# Mutating a minibinder against a CBS domain-containing protein

The target is a CBS domain-containing protein.

Target sequence: MIPVKEVMTRNVITFREDTPVDEIATTLASKRITGAPVIGSDGHVTGIVSEVDVFSKKGKVARDIMSSHVITVSEDTGIDEAARLLIGERIRRVPVIKNGKMVGLLSRSDVLDFFASTRWTCNICGRWERGLEMPERCHSCSSTDIRLERADPGH

Starting binder: PNWSLEELRRKFAAAIDRLEEVIRKAREAGIDLDEYTEEEFLEAEREFFRVFMLLVDKIDELAAEEAQQ

Backbone model:
């Protein structure tokens, strides 16, 4: 199964627990994002703050308004398990963890873009197909020499 | 419905083809997917995840049955 580290966003905008709320509001608006992780001084994810939190909660800094109940996955978590969390827990984004520290963020749009831009391609004959898993063999030439090929992902 | 693994694989591939077309339309219009609210895209997204979950559940079901033998 494809691991989330192949799908996730790596350059994630984050806040510190002591980031002022007005700075959070400004950053979310200027970067055109609806939420971001809050990182503790040790690099661990301590919460998620959203536009809704900024508008609906009273506080001076991120830790005052953030959601501290955060579902996370490891970078080696399969995309099947990660998709279950995104859909089943009705969450918009999942921080991705390696050695206790955040290394990426996985969203529903990351999953969509990944599958729309990848193919299972036979290294022998060049035929391809779409799928969740690598096929056992090429349906054209029966080769087992198959790769996951990503077209230019756009952005 | 109790679709077979092969039927679900075909449905998944079709859902991706549909999604790719709608994503291409959004990108030609200069719209970020996270902000794209066109009903055609929302329908394609819902269908993709619906089939994704059905396919995953079928794979897990078959793996569990094999492990019990």
């Amino acid at each position: 199964m494809i691991p989330v580290k192949e799908v996730m966003t790596r350059n994630v905008i984050t806040f510190r627990e002591d980031t002022p709320v007005d700075e959070i509001a400004t950053t979310l608006a200027s970067k055109r994002i609806t939420g971001a992780p809050v990182i503790g001084s040790d690099g661990h994810v301590t919460g998620i703050v959203s536009e809704v939190d900024v508008f609906s909660k009273k506080g001076k800094v991120a830790r005052d308004i953030m959601s501290s109940h955060v579902i996370t996955v490891s970078e080696d978590t399969g995309i099947d398990e990660a998709a279950r969390l995104l859909i089943g827990e009705r969450i918009r984004r999942v921080p991705v963890i390696k050695n206790g520290k955040m290394v990426g963020l996985l969203s529903r749009s990351d999953v969509l873009d990944f599958f729309a831009s990848t193919r299972w391609t036979c290294n022998i004959c060049g035929r391809w197909e779409r799928g969740l898993e690598m096929p056992e063999r090429c349906h054209s030439c029966s080769s087992t020499d198959i790769r996951l090929e990503r077209a230019d992902p756009g952005h | 419905p109790n679709w077979s693994l092969e039927e679900l694989r075909r449905k998944f591939a079709a859902a991706i083809d549909r999604l790719e077309e709608v994503i291409r339309k959004a990108r030609e219009a200069g719209i970020d997917l996270d902000e794209y609210t066109e009903e055609e895209f929302l329908e394609a997204e819902r269908e993709f995840f619906r089939v994704f979950m059905l396919l995953v559940d079928k794979i897990d079901e078959l793996a569990a049955e094999e492990a019990q033998q």

Every structure and outcome here is a prediction, and nothing rests on measured binding.

## F to L at position 12, I to M at 16, M to K at 53, L to V at 55

In the starting design, our first baseline, F12 and I16 share the target's F115, M53 contacts its A83 and R84, and L55 meets its L132. Swapped in, these mutations severely impair predicted binding. L12 loses F115, K53 shifts to the target's I87, and V55 hardly reaches L132. Thinner hydrophobic packing is a plausible cause.

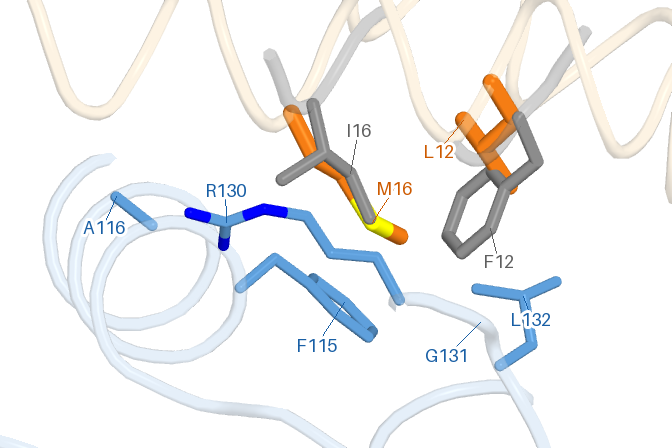
I to M at 16 and F to L at 12 near target F115, R130 and L132, with old side chains gray, new ones orange and target residues blue. In every panel, a dashed line is a polar contact in that particular model; some don't hold up in repeat predictions, and the text doesn't count them.

## I to F at position 16, F to M at 49

The binder's I16 rests against target F115 and R130, while F49 covers target I87, R108, V111 and L112. With both mutations, the modelled complex forms far less readily. No reliable pose emerges, leaving no contacts to explain why.

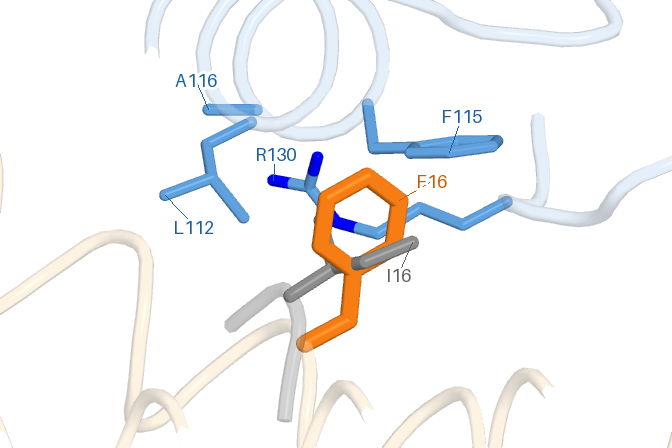
I to F at 16 near target F115 and R130.

## F to Y at position 12, I to M at 16

The binder's F12 lies against target F115, G131 and L132, with I16 also on F115. This form is predicted to perform far worse than the baseline. M16 keeps F115, but Y12 holds only L132, and the binder's R9 loses its salt bridge to target E133. The added hydroxyl or more flexible methionine may unsettle this patch.

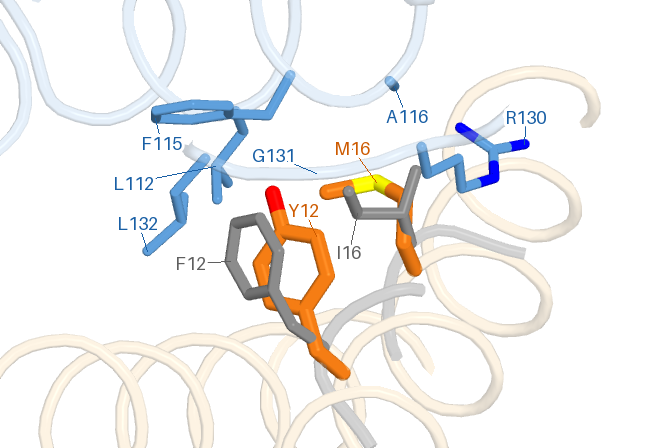
I to M at 16 and F to Y at 12 near target F115, G131 and L132.

## L to V at position 19, D to N at 32

L19, in the binder's first helix, contacts target L112, while D32 in the loop has no steady partner. After these mutations, predicted affinity is higher, and both carry forward into a new baseline. V19 keeps L112, N32 grazes target R32, and the binder's E45 gains a salt bridge to target R92. The smaller valine may let the helices settle closer, though neither mutation is tested alone.

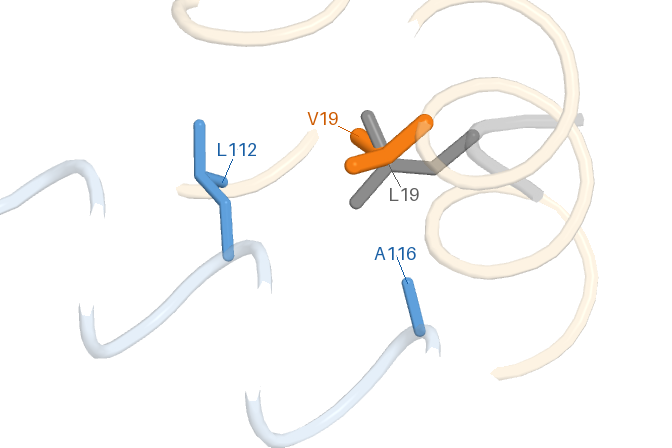
L to V at 19 near target L112 and A116.

## F to Y at position 12, I to V at 16, I to L at 31, E to I at 45

The binder's F12 and I16 share target F115, I31 brushes target R32, and E45 contacts target R92 and L112. The variant's predicted binding falls far below the baseline's. Neither Y12 nor V16 reaches F115, L31 has no steady contact, and I45 cannot form the salt bridge. Uncovering F115 probably contributes.

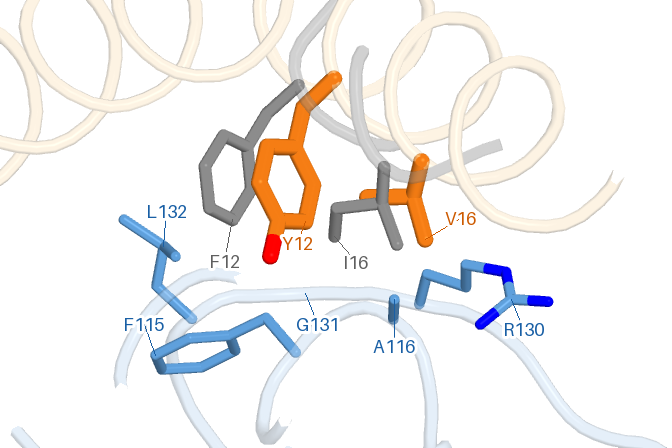
F to Y at 12 and I to V at 16 near target F115 and R130.

## E to Q at position 45, M to K at 53

On the binder's second helix, E45 pairs with target R92 and M53 lies against target A83 and R84. The mutated binder is predicted to engage less tightly than the baseline. Q45 keeps target L112 but loses the salt bridge, and K53 shifts to I87. A positive charge near R84 may be unwelcome.

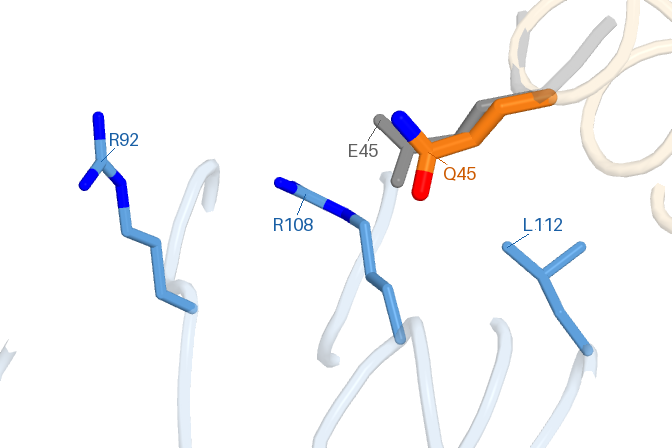
E to Q at 45 near target R92 and L112.

## R to E at position 9, E to K at 20, L to W at 33, F to Y at 48

The binder's R9 and E20 form salt bridges with target E133 and R130. L33 skims target S109 and D113, and F48 covers target V111, L112 and F115. Together, the mutations sharply weaken predicted binding, with no dependable pose. Both charge reversals could turn attraction into repulsion, but no contacts confirm that.

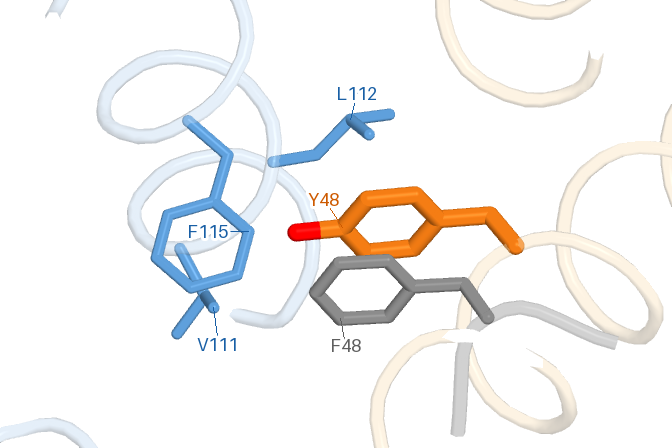
F to Y at 48 near target V111, L112 and F115.

## D to T at position 34, E to F at 35, F to L at 52, D to Q at 60

The binder's D34 hydrogen-bonds to target S109, while E35 and D60 pair with target R32 and R84. F52 spans target I79, D80, A83, V111, F115 and L132. Once these are mutated, the modelled complex forms less readily. T34 and F35 lose contact, Q60 hydrogen-bonds to R84, and L52 retains only L132. Leucine seems too small for this broad site, though the loop losses may also matter.

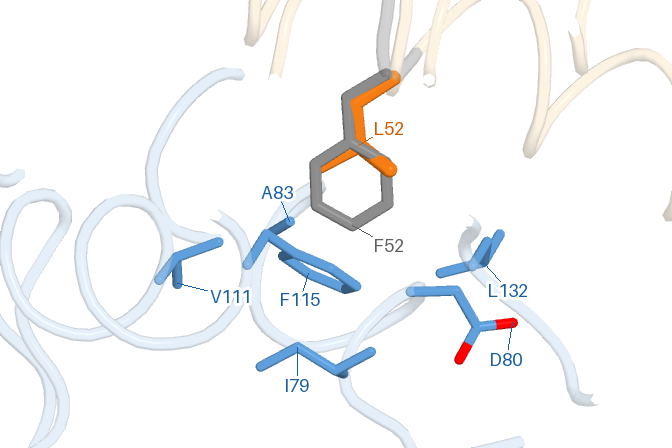
F to L at 52 near target I79, A83, F115 and L132.

## E to I at position 20, L to F at 33

The binder's E20 contacts target A116 and pairs with R130, while L33 lightly touches target S109 and D113. This form performs worse than the baseline in the prediction. I20 meets target A116 and P153, and F33 only grazes D113. The new packing apparently does not repay the lost salt bridge.

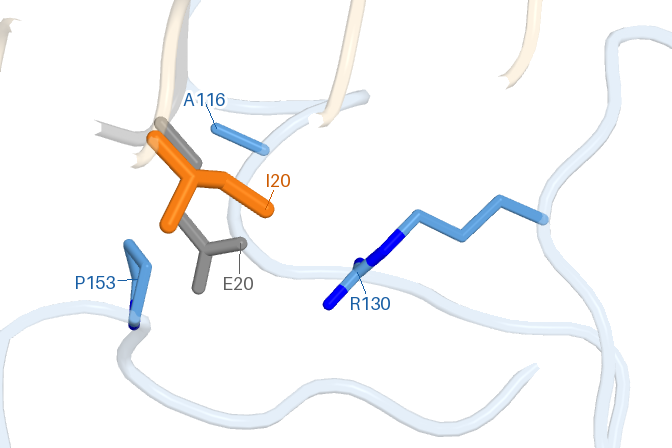
E to I at 20 near target A116, R130 and P153.

## P to S at position 1, Y to A at 36, M to F at 53, A to R at 67

Of these binder residues, only M53 steadily touches the target, at A83 and R84. Afterward, the computed affinity is higher, and all four mutations join the baseline. F53 adds target I87, and the binder's D34 gains hydrogen bonds to target R92 and S107, although E45 and D60 lose their salt bridges. The ring's wider coverage is an appealing explanation, but S1, A36 and R67 could help indirectly.

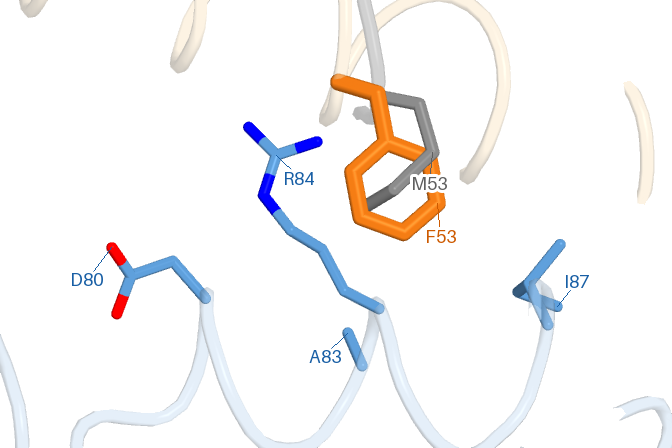
M to F at 53 near target A83, R84 and I87.

## D to M at position 17, V to F at 19, E to D at 45, F to M at 49

The binder's D17 pairs with target R130, while V19, E45 and F49 converge on target L112. The variant's predicted binding badly underperforms the baseline, and its pose is uncertain. Crowding at 19, a lost charge pair or the missing ring at 49 could each contribute.

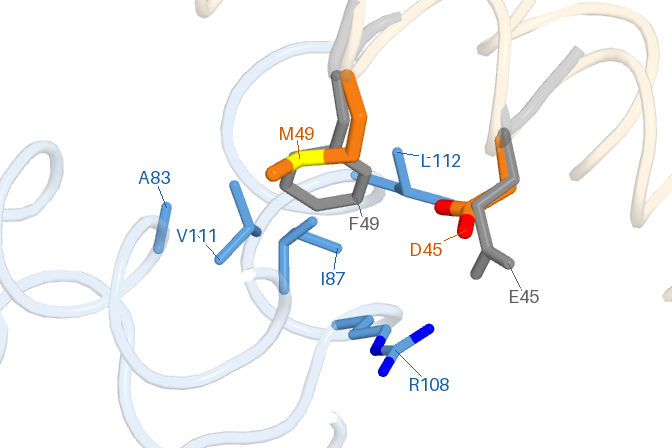
F to M at 49 and E to D at 45, overlaid on the baseline's pose near target I87, R108 and L112.

## A to V at position 13, I to L at 23

The binder's A13 just reaches target R130, and I23 rests on target L112 and D113. Bearing both mutations, the binder is expected to hold less tightly than the baseline. V13 presses on R130, L23 slips off L112, and the binder's R27 loses its salt bridge to D113. The extra bulk at 13 may nudge the first helix aside.

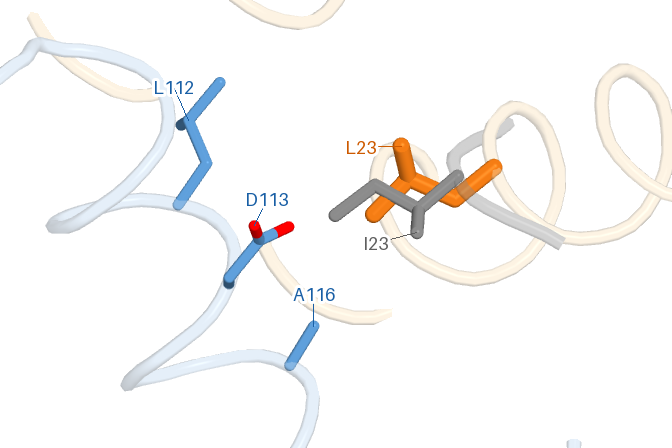
I to L at 23 near target L112, D113 and A116.

## L to F at position 33, E to R at 35, F to L at 49, F to Y at 53

In the binder's loop, L33 and E35 contact target S109 and T34, while helical F49 and F53 share target A83 and I87. These mutations greatly impair predicted binding. Without a trustworthy pose, disruption of the two neighboring rings is only a guess.

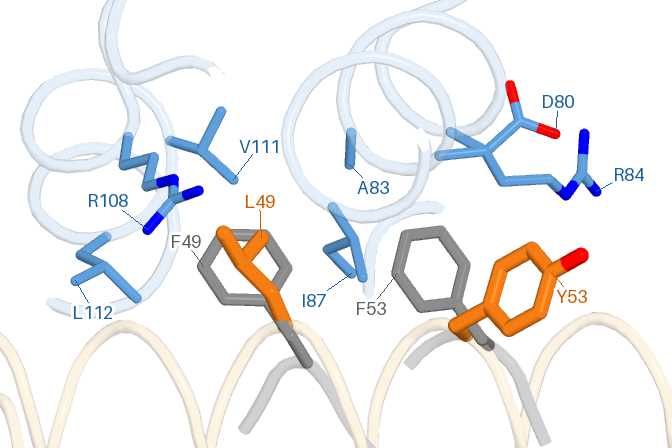
F to L at 49 and F to Y at 53 near target A83, I87 and V111.

## F to L at position 12, I to L at 23, L to P at 33, D to E at 60

The binder's F12 covers target F115, G131 and L132, I23 meets target L112 and D113, and L33 meets target S109. D60 now has no steady partner. The modelled complex forms about as readily as before, so the baseline stays. L12 keeps only L132, L23 keeps both partners, P33 grazes S109, and E60 stays free. Leucine thus seems tolerable at 12 and 23, pointing to the accompanying mutations in those earlier losses.

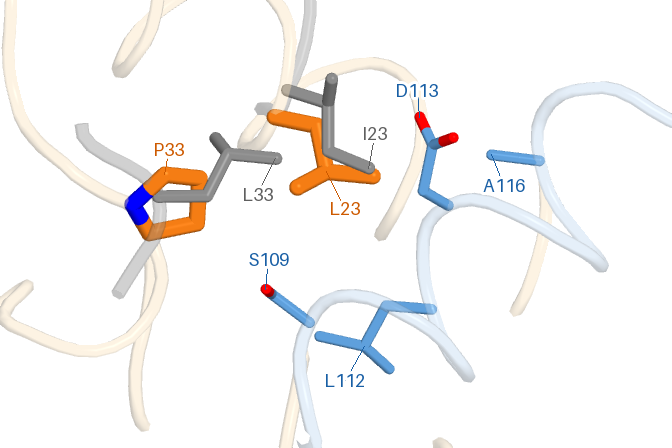
I to L at 23 and L to P at 33 near target S109, L112 and D113.

## D to E at position 17, L to P at 33

The binder's D17 forms a salt bridge with target R130, and L33 contacts target S109. This form is predicted to perform on a par with the baseline and is not kept. E17 and P33 only brush those partners, but the binder's D34 and E35 gain polar contacts with target S109, T34 and R93, which may compensate.

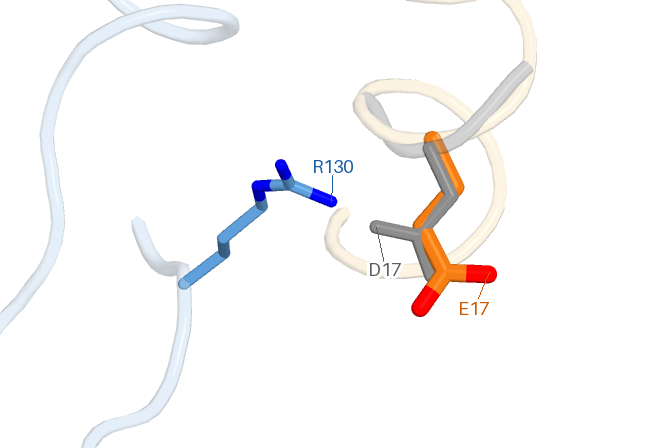
D to E at 17 near target R130.

## A to Q at position 13, I to G at 16, F to M at 49, I to F at 59

The binder's A13 skims target R130, I16 contacts target F115 and R130, F49 spans the target patch from A83 to L112, and I59 brushes target L132 and E133. After mutation, predicted affinity is much lower. Q13 gains target W128 and a hydrogen bond to R130's backbone, and F59 contacts L132. However, G16 abandons F115 and M49 keeps only V111. Gains at the edge apparently cannot replace central packing.

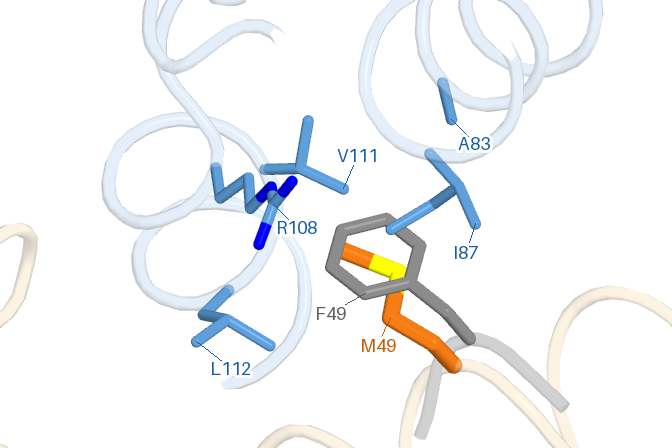
F to M at 49 near target I87, V111 and L112.

## V to W at position 19, F to D at 53, V to I at 56, I to V at 59

The binder's V19 contacts target L112, F53 covers target A83, R84 and I87, V56 meets target D80, and I59 skims target L132 and E133. The variant's computed binding trails the baseline badly. W19 hydrogen-bonds to target D113, D53 pairs with R84, I56 adds R84 and L132, and V59 loses contact. Yet D53 gives up the ring's packing, and the binder's I23 and R27 lose their partners, perhaps displaced by the tryptophan.

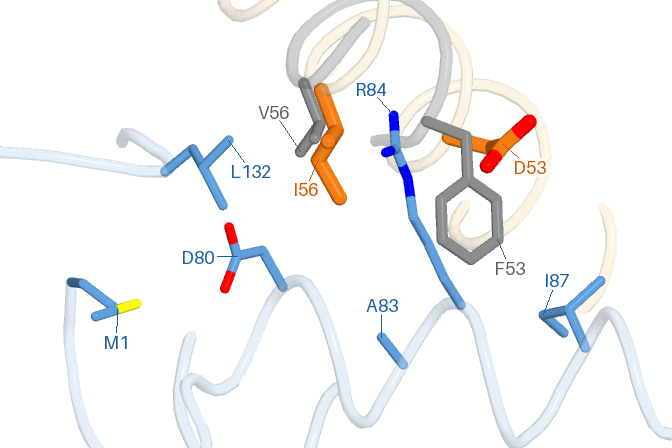
V to I at 56 and F to D at 53 near target D80, R84 and I87.

## R to M at position 9, F to Y at 12, E to R at 35, L to M at 55

The binder's R9 now lacks a steady partner, F12 and L55 share target L132, and E35 contacts target T34. This binder is predicted to engage far less tightly than the baseline. M9 grazes target E129 and R130, R35 loses contact, and M55 keeps L132. Both Y12 and the binder's I16 lose target F115, again suggesting that tyrosine fits poorly here.

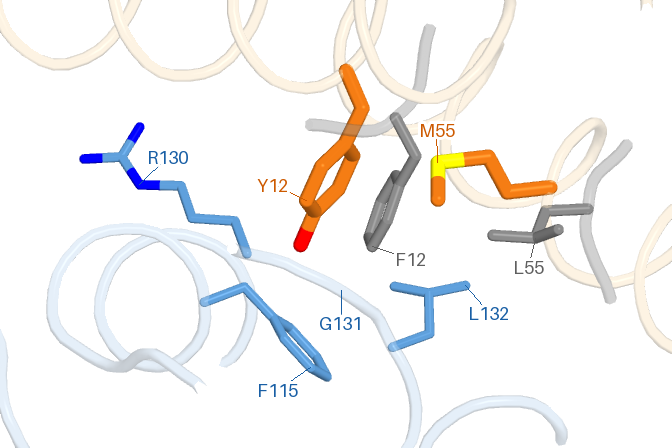
F to Y at 12 and L to M at 55 near target F115 and L132.

## R to S at position 27, E to S at 45, F to Y at 52, I to D at 59

The binder's R27 pairs with target D113, E45 contacts target L112, F52 stretches from target I79 to F115 and L132, and I59 brushes L132. Swapped in, the mutations drastically reduce predicted binding. No convincing pose remains, so a lost salt bridge and a buried hydroxyl are only possible causes.

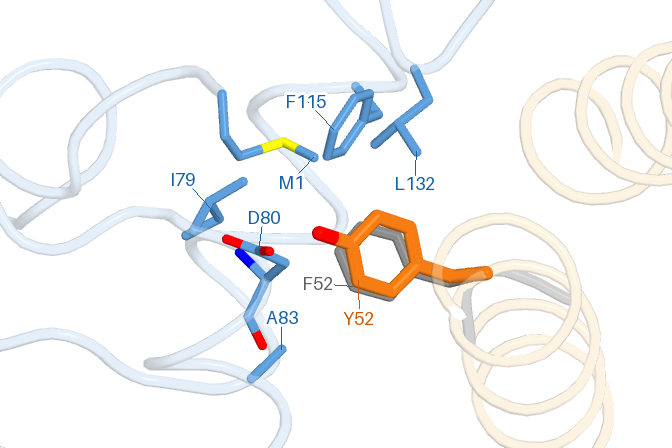
F to Y at 52, overlaid on the baseline's pose near target I79, F115 and L132.

## What this target wants from a binder

The best design combines L to V at position 19, D to N at 32, P to S at 1, Y to A at 36, M to F at 53 and A to R at 67. It has a confidently modelled interface and is predicted to bind better than the start.

Final binder: SNWSLEELRRKFAAAIDRVEEVIRKAREAGINLDEATEEEFLEAEREFFRVFFLLVDKIDELAAEERQQ

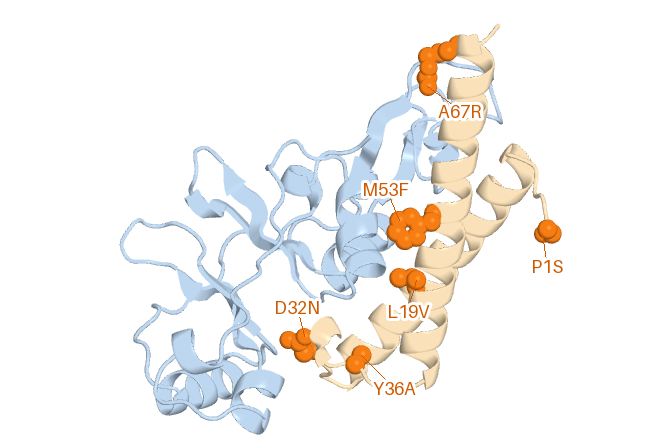
The final complex, with the target pale blue, the binder pale orange and side chains that differ from the start as orange spheres.

The predictions favor a hydrophobic center, with the binder's F48, F49, F52 and F53 covering target A83, I87, V111, L112, F115 and L132. On the first helix, they favor phenylalanine or leucine at 12, isoleucine at 16 against F115, and compact valine at 19 against L112.

Around that center, they favor complementary polar groups: the binder's D17 and E20 facing target R130, R27 facing target D113, D57 facing target R84, and D34 hydrogen-bonding to target R92, S107 and S109.

They disfavor tyrosine in place of the interface phenylalanines, smaller side chains at 49 or 52, replacing I16, large rings at 19 and charge at 53. Since every variant combines mutations, these are recurring or suggestive patterns, not isolated effects.